# Design review: a nanobody against an MPN domain-containing protein

The chemical problem at this site is that charged and greasy side chains lie close together, so a binder has to cover nonpolar surface without leaving the neighboring charges unpartnered. The target is an MPN domain-containing protein from Alphaproteobacteria, possibly one domain of a longer chain, and the binder is a 117-residue nanobody. All structures and binding outcomes here are computed predictions, not assay results.

Target sequence: MFDNWRAVTDYARAELAGQMTEQARTLYLDGRNQLISEKIQEGTVDTAPLYPREVVRGALEAGASALILIHNHPSGDPTPASADISVTRVVVEAAKVFDISVHDHLIVGRGEVFSMRGRGLL

Starting nanobody: QVQLQESGGGLVQPGGSLRLSCAASGSTSSIKMMGWYRQAPGKQRELVAAITSKGNTYYADSVKGRFTISRDNAKNTVYLQMNSLKPEDTAVYYCTALVYKTLREYWGQGTQVTVSS

Residues are numbered sequentially along each chain, not by an antibody scheme. In the starting model, the binder's CDR1 and framework meet the target helix around Asp10 and Tyr11. CDR2 lies further along that helix at Arg13, Ala14 and Glu15, while CDR3 reaches the target's Phe2, Asn4 and Leu35. Each variant is built on the incumbent, the best design so far, and compared with it.

Variant 1. Arginine in place of Lys54 and isoleucine in place of Thr57, both in CDR2, are predicted to strengthen binding. The lysine sits near the like charge of target Arg25. Arginine keeps that neighbor, but also packs on target Glu15 and forms salt bridges with Glu15 and Glu38. Position 57 only grazes target Ala14 before and after, so arginine is the likelier contributor, though it is not tested alone. This variant becomes the incumbent.

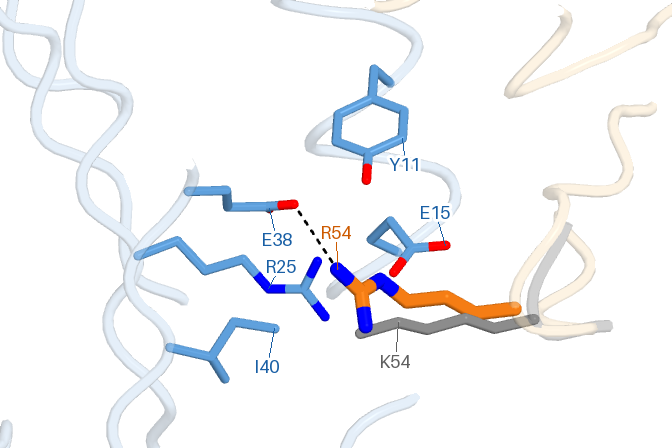
Arginine in place of Lys54 near target Glu15, Arg25 and Glu38, with the old side chain gray, the new one orange and target residues blue. Dashes in these pictures mark polar contacts in a single prediction; a bond that most other predictions lack is treated as absent in the text.

Variant 2. Phenylalanine in place of Asn56 in CDR2, with isoleucine in place of Thr102 in CDR3, leaves predicted binding about the same. The ring gives up a hydrogen bond to target Glu15 and packs on Glu15 and Gln19. Ile102 gains packing on target Gln34 and a backbone hydrogen bond to Asn4. Gains and losses may cancel, and neither mutation is kept.

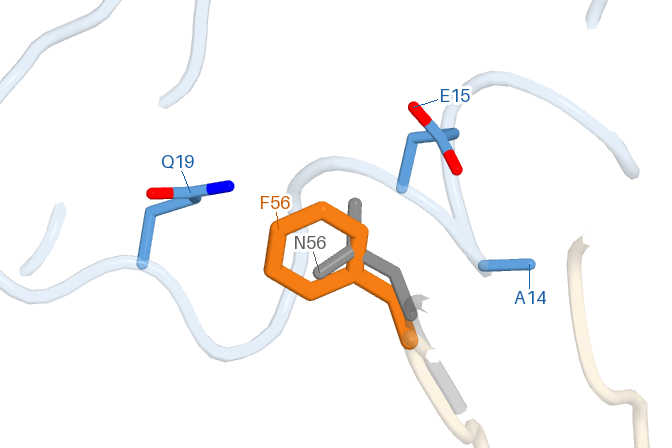
Phenylalanine in place of Asn56, beside target Ala14, Glu15 and Gln19.

Variant 3. Phenylalanine in place of Leu103 in CDR3 makes little difference to predicted binding. Leucine packs on target Phe2 and Leu35 and makes a backbone hydrogen bond to Asn4. The ring adds target Val8 and Leu27 but loses that bond, which may offset the extra nonpolar contact. The incumbent stands.

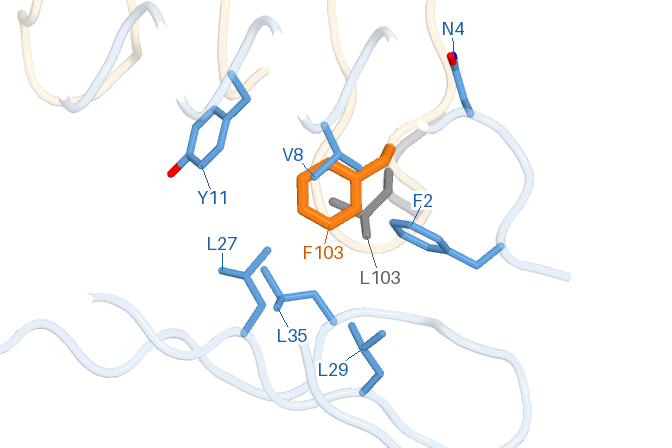
Phenylalanine in place of Leu103, among target Phe2, Val8, Leu27 and Leu35.

Variant 4. Valine in place of Met33 in CDR1, together with phenylalanine in place of Leu103, is predicted to weaken binding. Methionine packs on target Asp10 and Tyr11, whereas the shorter valine trades Asp10 for Ala14. Phe103 lies against target Asn4, Val8, Leu27 and Leu35. Since phenylalanine alone is neutral on this background, valine probably causes the loss. The pair is dropped.

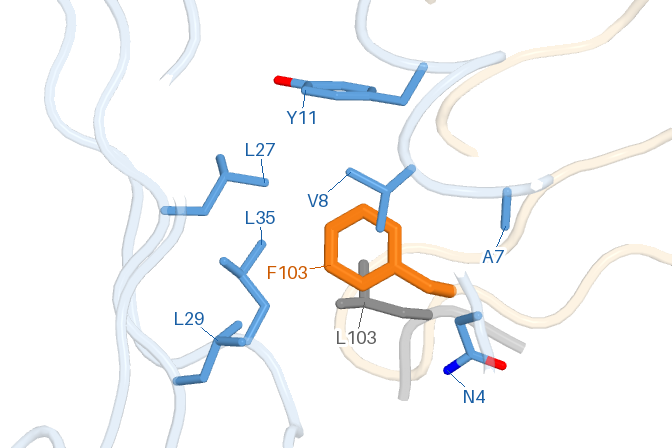
Phenylalanine in place of Leu103, with target Asn4, Val8, Leu27 and Leu35.

Variant 5. With phenylalanine in place of Arg54 and proline in place of Tyr58, both in CDR2, predicted binding weakens sharply. The model cannot place this binder reliably, so its contacts are unknown. Phenylalanine cannot form arginine's salt bridges to target Glu15 and Glu38. Proline removes the ring that covers target Arg13 and Ala14 and may distort the backbone. Either could be responsible, and both are discarded.

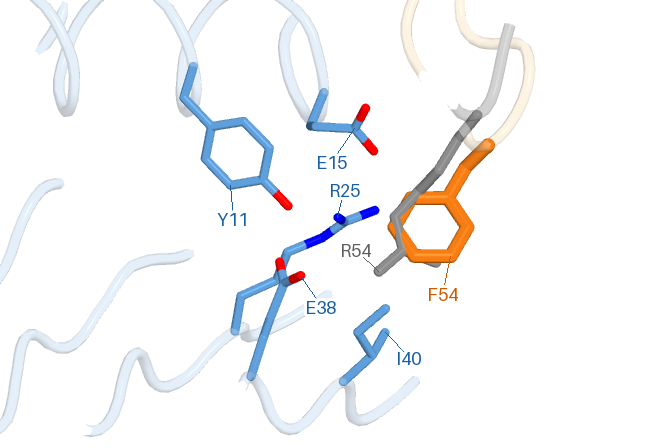
Phenylalanine in place of Arg54, near target Glu15, Arg25 and Glu38.

Variant 6. Tryptophan in place of Ile57 in CDR2 and leucine in place of Arg104 in CDR3 have no clear effect on predicted binding. Old and new side chains alike only brush the target, position 57 at Ala14 and position 104 at Asn4. Both seem too peripheral for their chemistry to matter much, and the incumbent stays.

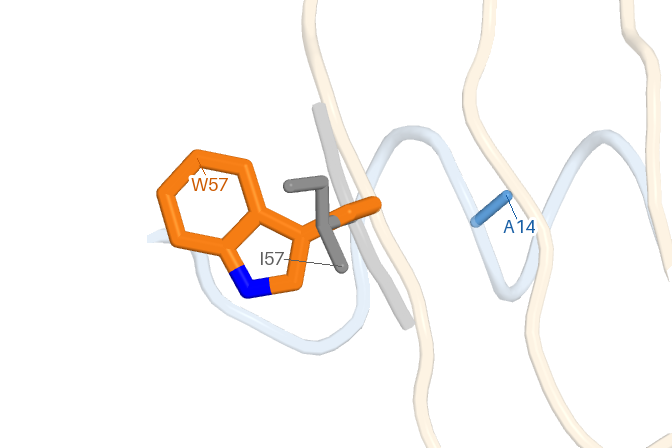
Tryptophan in place of Ile57, beside target Ala14.

Variant 7. Leucine in place of Tyr100 and arginine in place of Lys101, neighbors in CDR3, are predicted to improve binding. Leucine keeps tyrosine's packing on target Tyr11 and Leu35 but gives up its contact and hydrogen bond with Glu38. Arg101 retains the backbone-to-backbone hydrogen bond with target Leu35 and adds another bond to that residue's backbone. The binder's Leu103 also gains packing on target Val8. A better seated loop is a plausible explanation, though the two contributions cannot be separated. Both mutations enter the incumbent.

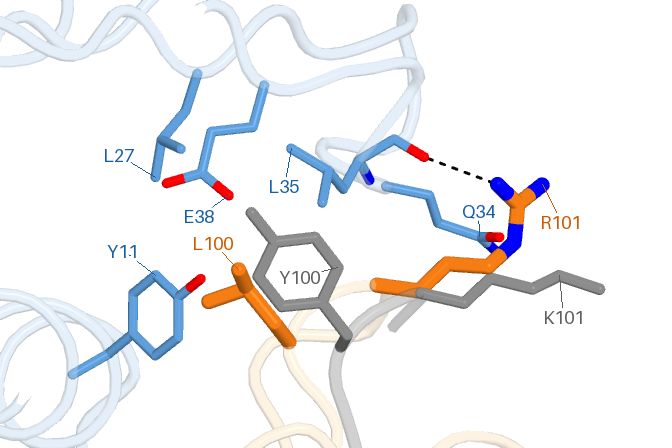
Leucine in place of Tyr100 and arginine in place of Lys101, with target Tyr11, Leu35 and Glu38.

Variant 8. Leucine in place of Thr52 in CDR2, with tyrosine in place of Arg104, leaves predicted binding essentially unchanged. Leucine loses threonine's hydrogen bond to target Glu15, keeps the packing on Ala14 and Glu15, and adds Tyr11. The binder's Arg54 loses its salt bridge to target Glu38, and position 104 stays marginal. Added packing may make up for the lost polar contacts. Neither mutation is carried forward.

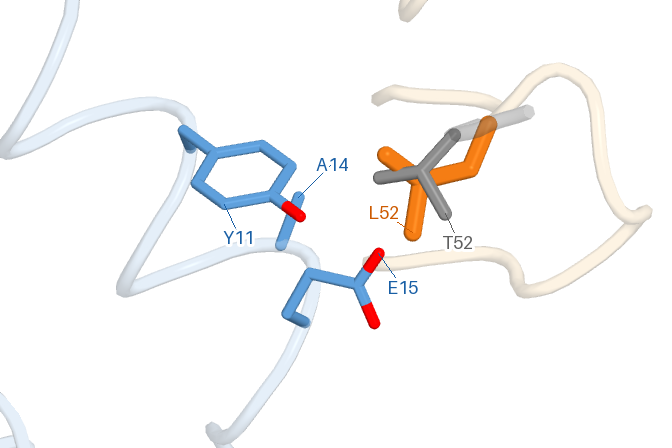
Leucine in place of Thr52, against target Tyr11, Ala14 and Glu15.

Variant 9. Tryptophan in place of Tyr58 and isoleucine in place of Arg101 are predicted to impair binding. Tryptophan covers target Arg13 and Ala14 as tyrosine does, with no new partner for its extra bulk. Isoleucine keeps the backbone pairing with target Leu35 but lacks arginine's additional hydrogen bond. That is the visible loss, although the larger ring may also contribute. The incumbent is retained.

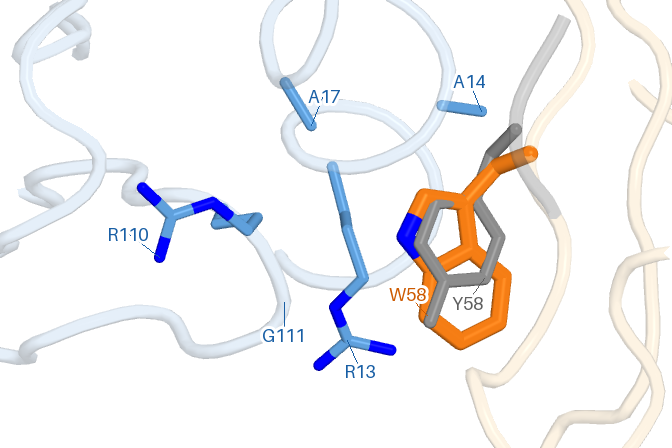
Tryptophan in place of Tyr58, near target Arg13, Ala14 and Ala17.

Variant 10. Phenylalanine in place of Leu103, now alongside Leu100 and Arg101, is predicted to strengthen binding. In this incumbent, leucine packs only on target Val8. The ring reaches target Phe2, Asn4, Val8, Leu27, Leu29 and Leu35, filling a mostly hydrophobic patch. The same mutation is neutral in variant 3, so its value appears to depend on the rest of CDR3: here leucine has less to give up, including no backbone bond to target Asn4. Phe103 joins the incumbent.

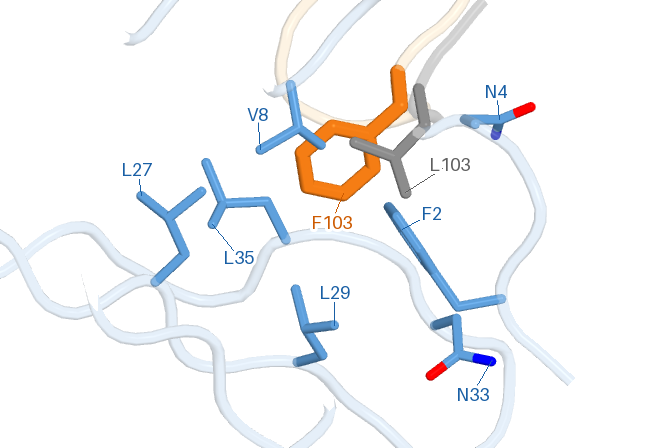
Phenylalanine in place of Leu103, among target Phe2, Val8, Leu27, Leu29 and Leu35.

Variant 11. Leucine in place of Ser30 in CDR1 leaves predicted binding about level. Neither residue makes lasting contact with the target, so the added nonpolar surface has nothing to cover. Serine stays.

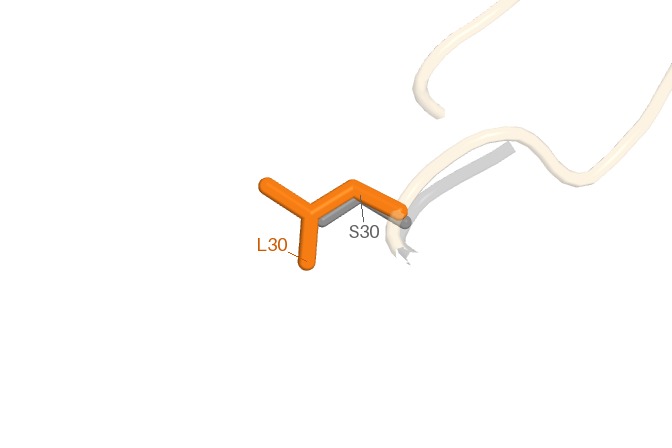
Leucine in place of Ser30, with no target residue close enough to draw.

Variant 12. Leucine in place of Ser30, combined with arginine in place of Met34 in CDR1, produces no appreciable change in predicted binding. Both positions stay out of steady contact with the target, and the pair is not adopted.

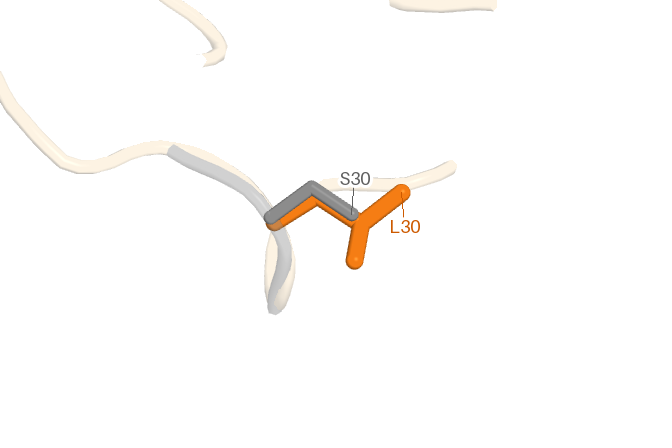
Leucine in place of Ser30, with no target residue near enough to show.

Variant 13. Arginine in place of Met34, on its own, is predicted to be neutral. Like methionine, it finds no consistent target partner. This side chain usually points into a nanobody's core, so the result should not be read as evidence that the fold tolerates a charge there. Methionine remains.

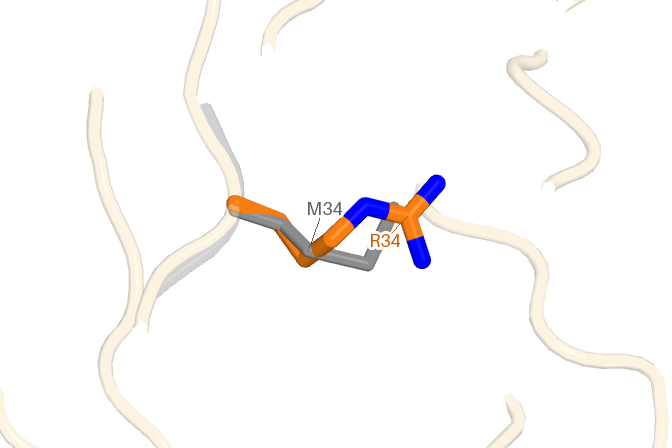
Arginine in place of Met34, with no target residue within drawing range.

Variant 14. Aspartate in place of Thr52 is predicted to weaken binding. It replaces a hydrogen bond to target Glu15 with a like charge and loses the packing on Ala14. The binder's Asn56 also loses its hydrogen bond to target Glu15, and Arg54 its salt bridge to Glu38. Repulsion probably unsettles this polar network, so threonine is kept.

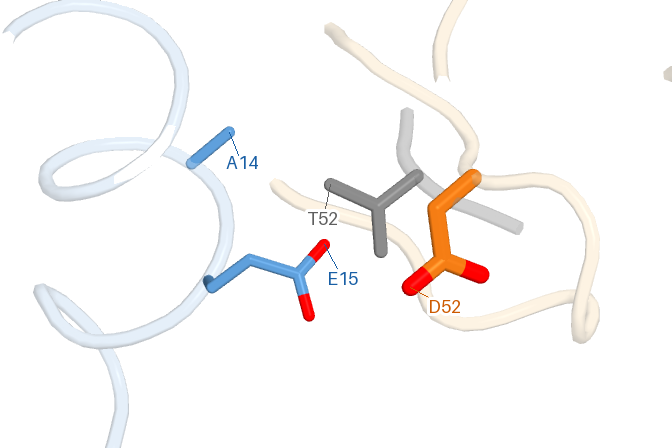
Aspartate in place of Thr52, beside target Ala14 and Glu15.

Variant 15. Threonine in place of Tyr58, with glycine in place of Glu105 in CDR3, is predicted to impair binding severely. Threonine reaches target Ala14 but not Arg13. Glycine escapes the like charge of target Asp10, but gives up packing on Ala7 and may loosen the loop. Framework Leu47 also loses contact with target Asp10. The combined loss of packing is a likely cause, and both mutations are rejected.

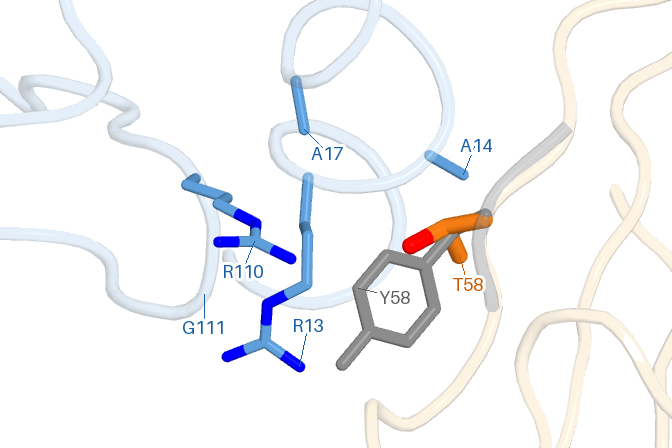
Threonine in place of Tyr58, near target Arg13 and Ala14.

Variant 16. Methionine in place of both Leu100 and Phe103 weakens predicted binding. Met100 keeps the contacts with target Tyr11 and Leu35. Met103 gains a backbone hydrogen bond to target Asn4 but no longer reaches Leu27 or Leu35. A flexible chain seems to fill this patch less well than a ring, though Met100 may share the cost. The incumbent holds.

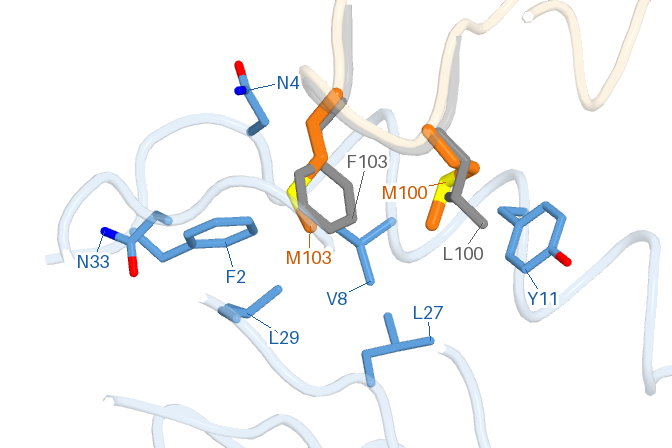
Methionine in place of Leu100 and Phe103, with target Phe2, Val8, Tyr11, Leu27 and Leu29.

Variant 17. Lysine in place of Thr52 is predicted to weaken binding greatly. It forms a salt bridge with target Glu15, yet loses the packing on Ala14. Other binder residues lose packing too: Met33 on target Tyr11, Leu47 on Asp10 and Arg54 on Glu15. A long, charged side chain appears to disturb the surrounding fit by more than the salt bridge repays. Threonine stays.

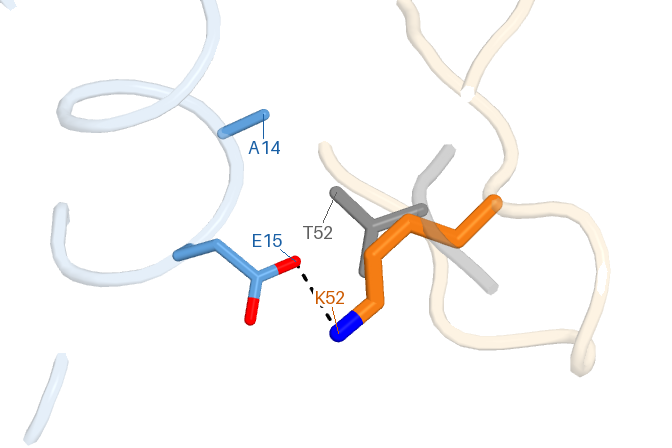
Lysine in place of Thr52, next to target Ala14 and Glu15.

Variant 18. Phenylalanine in place of Tyr58 and leucine in place of Phe103 are predicted to impair binding. Phe58 still covers target Arg13 and Ala14, while Leu103 touches only Asn4 and Val8. This mirrors variant 10 and points to position 103, without ruling out a role for the missing hydroxyl. Neither mutation is kept.

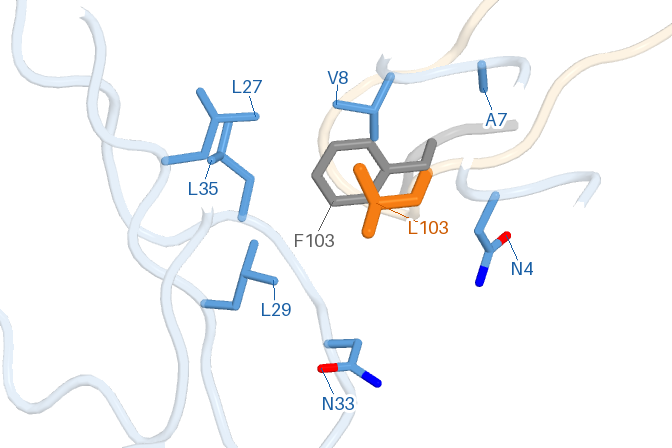
Leucine in place of Phe103, with target Asn4, Val8, Leu27 and Leu35.

Variant 19. With isoleucine in place of Thr52 and valine in place of Arg101, predicted binding weakens. Isoleucine packs on target Ala14 and Glu15 without threonine's hydrogen bond, and the binder's Arg54 loses its salt bridge to target Glu38. Valine lacks arginine's extra bond to target Leu35. Variant 8 tolerates similar CDR2 losses, which casts suspicion on valine, though isoleucine adds no Tyr11 packing in compensation. The pair is dropped.

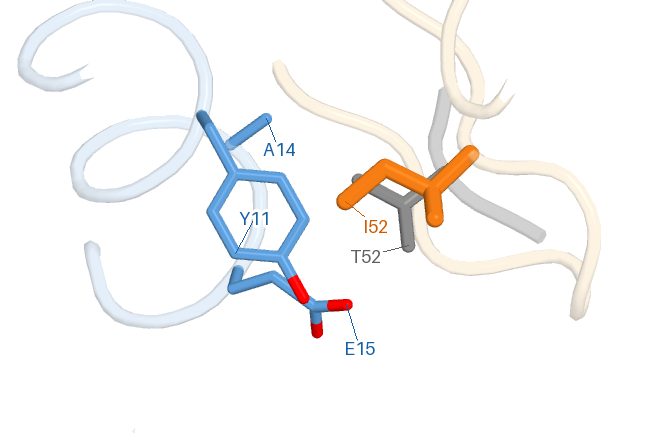
Isoleucine in place of Thr52, near target Tyr11, Ala14 and Glu15.

The best design overall is variant 10, which differs from the start by Arg54, Ile57, Leu100, Arg101 and Phe103. It is predicted to bind far more strongly than the starting nanobody, and its interface is modelled with confidence.

Final nanobody: QVQLQESGGGLVQPGGSLRLSCAASGSTSSIKMMGWYRQAPGKQRELVAAITSRGNIYYADSVKGRFTISRDNAKNTVYLQMNSLKPEDTAVYYCTALVLRTFREYWGQGTQVTVSS

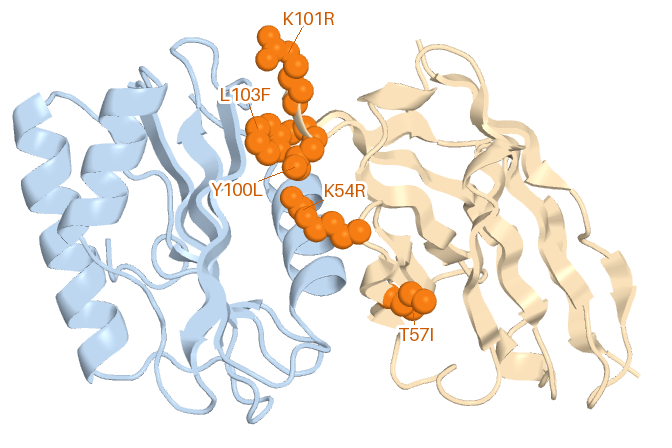
The final complex, with the target pale blue, the binder pale orange and the side chains that differ from the start as orange spheres.

The predictions favor a binder that covers the target's hydrophobic patch with CDR3 and meets its glutamates with CDR2. In CDR3 they favor phenylalanine at 103, provided Leu100 packs on target Tyr11 and Leu35 and Arg101 bonds to the Leu35 backbone. In CDR2 they favor arginine at 54 to bridge target Glu15 and Glu38, a compact, uncharged residue such as threonine at 52, and tyrosine at 58 over target Arg13 and Ala14. The support for positions 54, 58, 100 and 101 comes only from paired mutations. Met33 is worth keeping against target Asp10 and Tyr11, while framework Tyr37 and Leu47 also meet Asp10 and framework Asp61 pairs with target Arg110.

The predictions argue against a charge of either sign at binder position 52, valine at 33, and leucine or methionine at 103 in the final loop. Every variant that replaces Tyr58 or puts a branched nonpolar residue at 101 also fares worse. The mutations tried at 30 and 34, and the later ones at 57 and 104, bring no predicted gain, in keeping with how little those positions touch the target.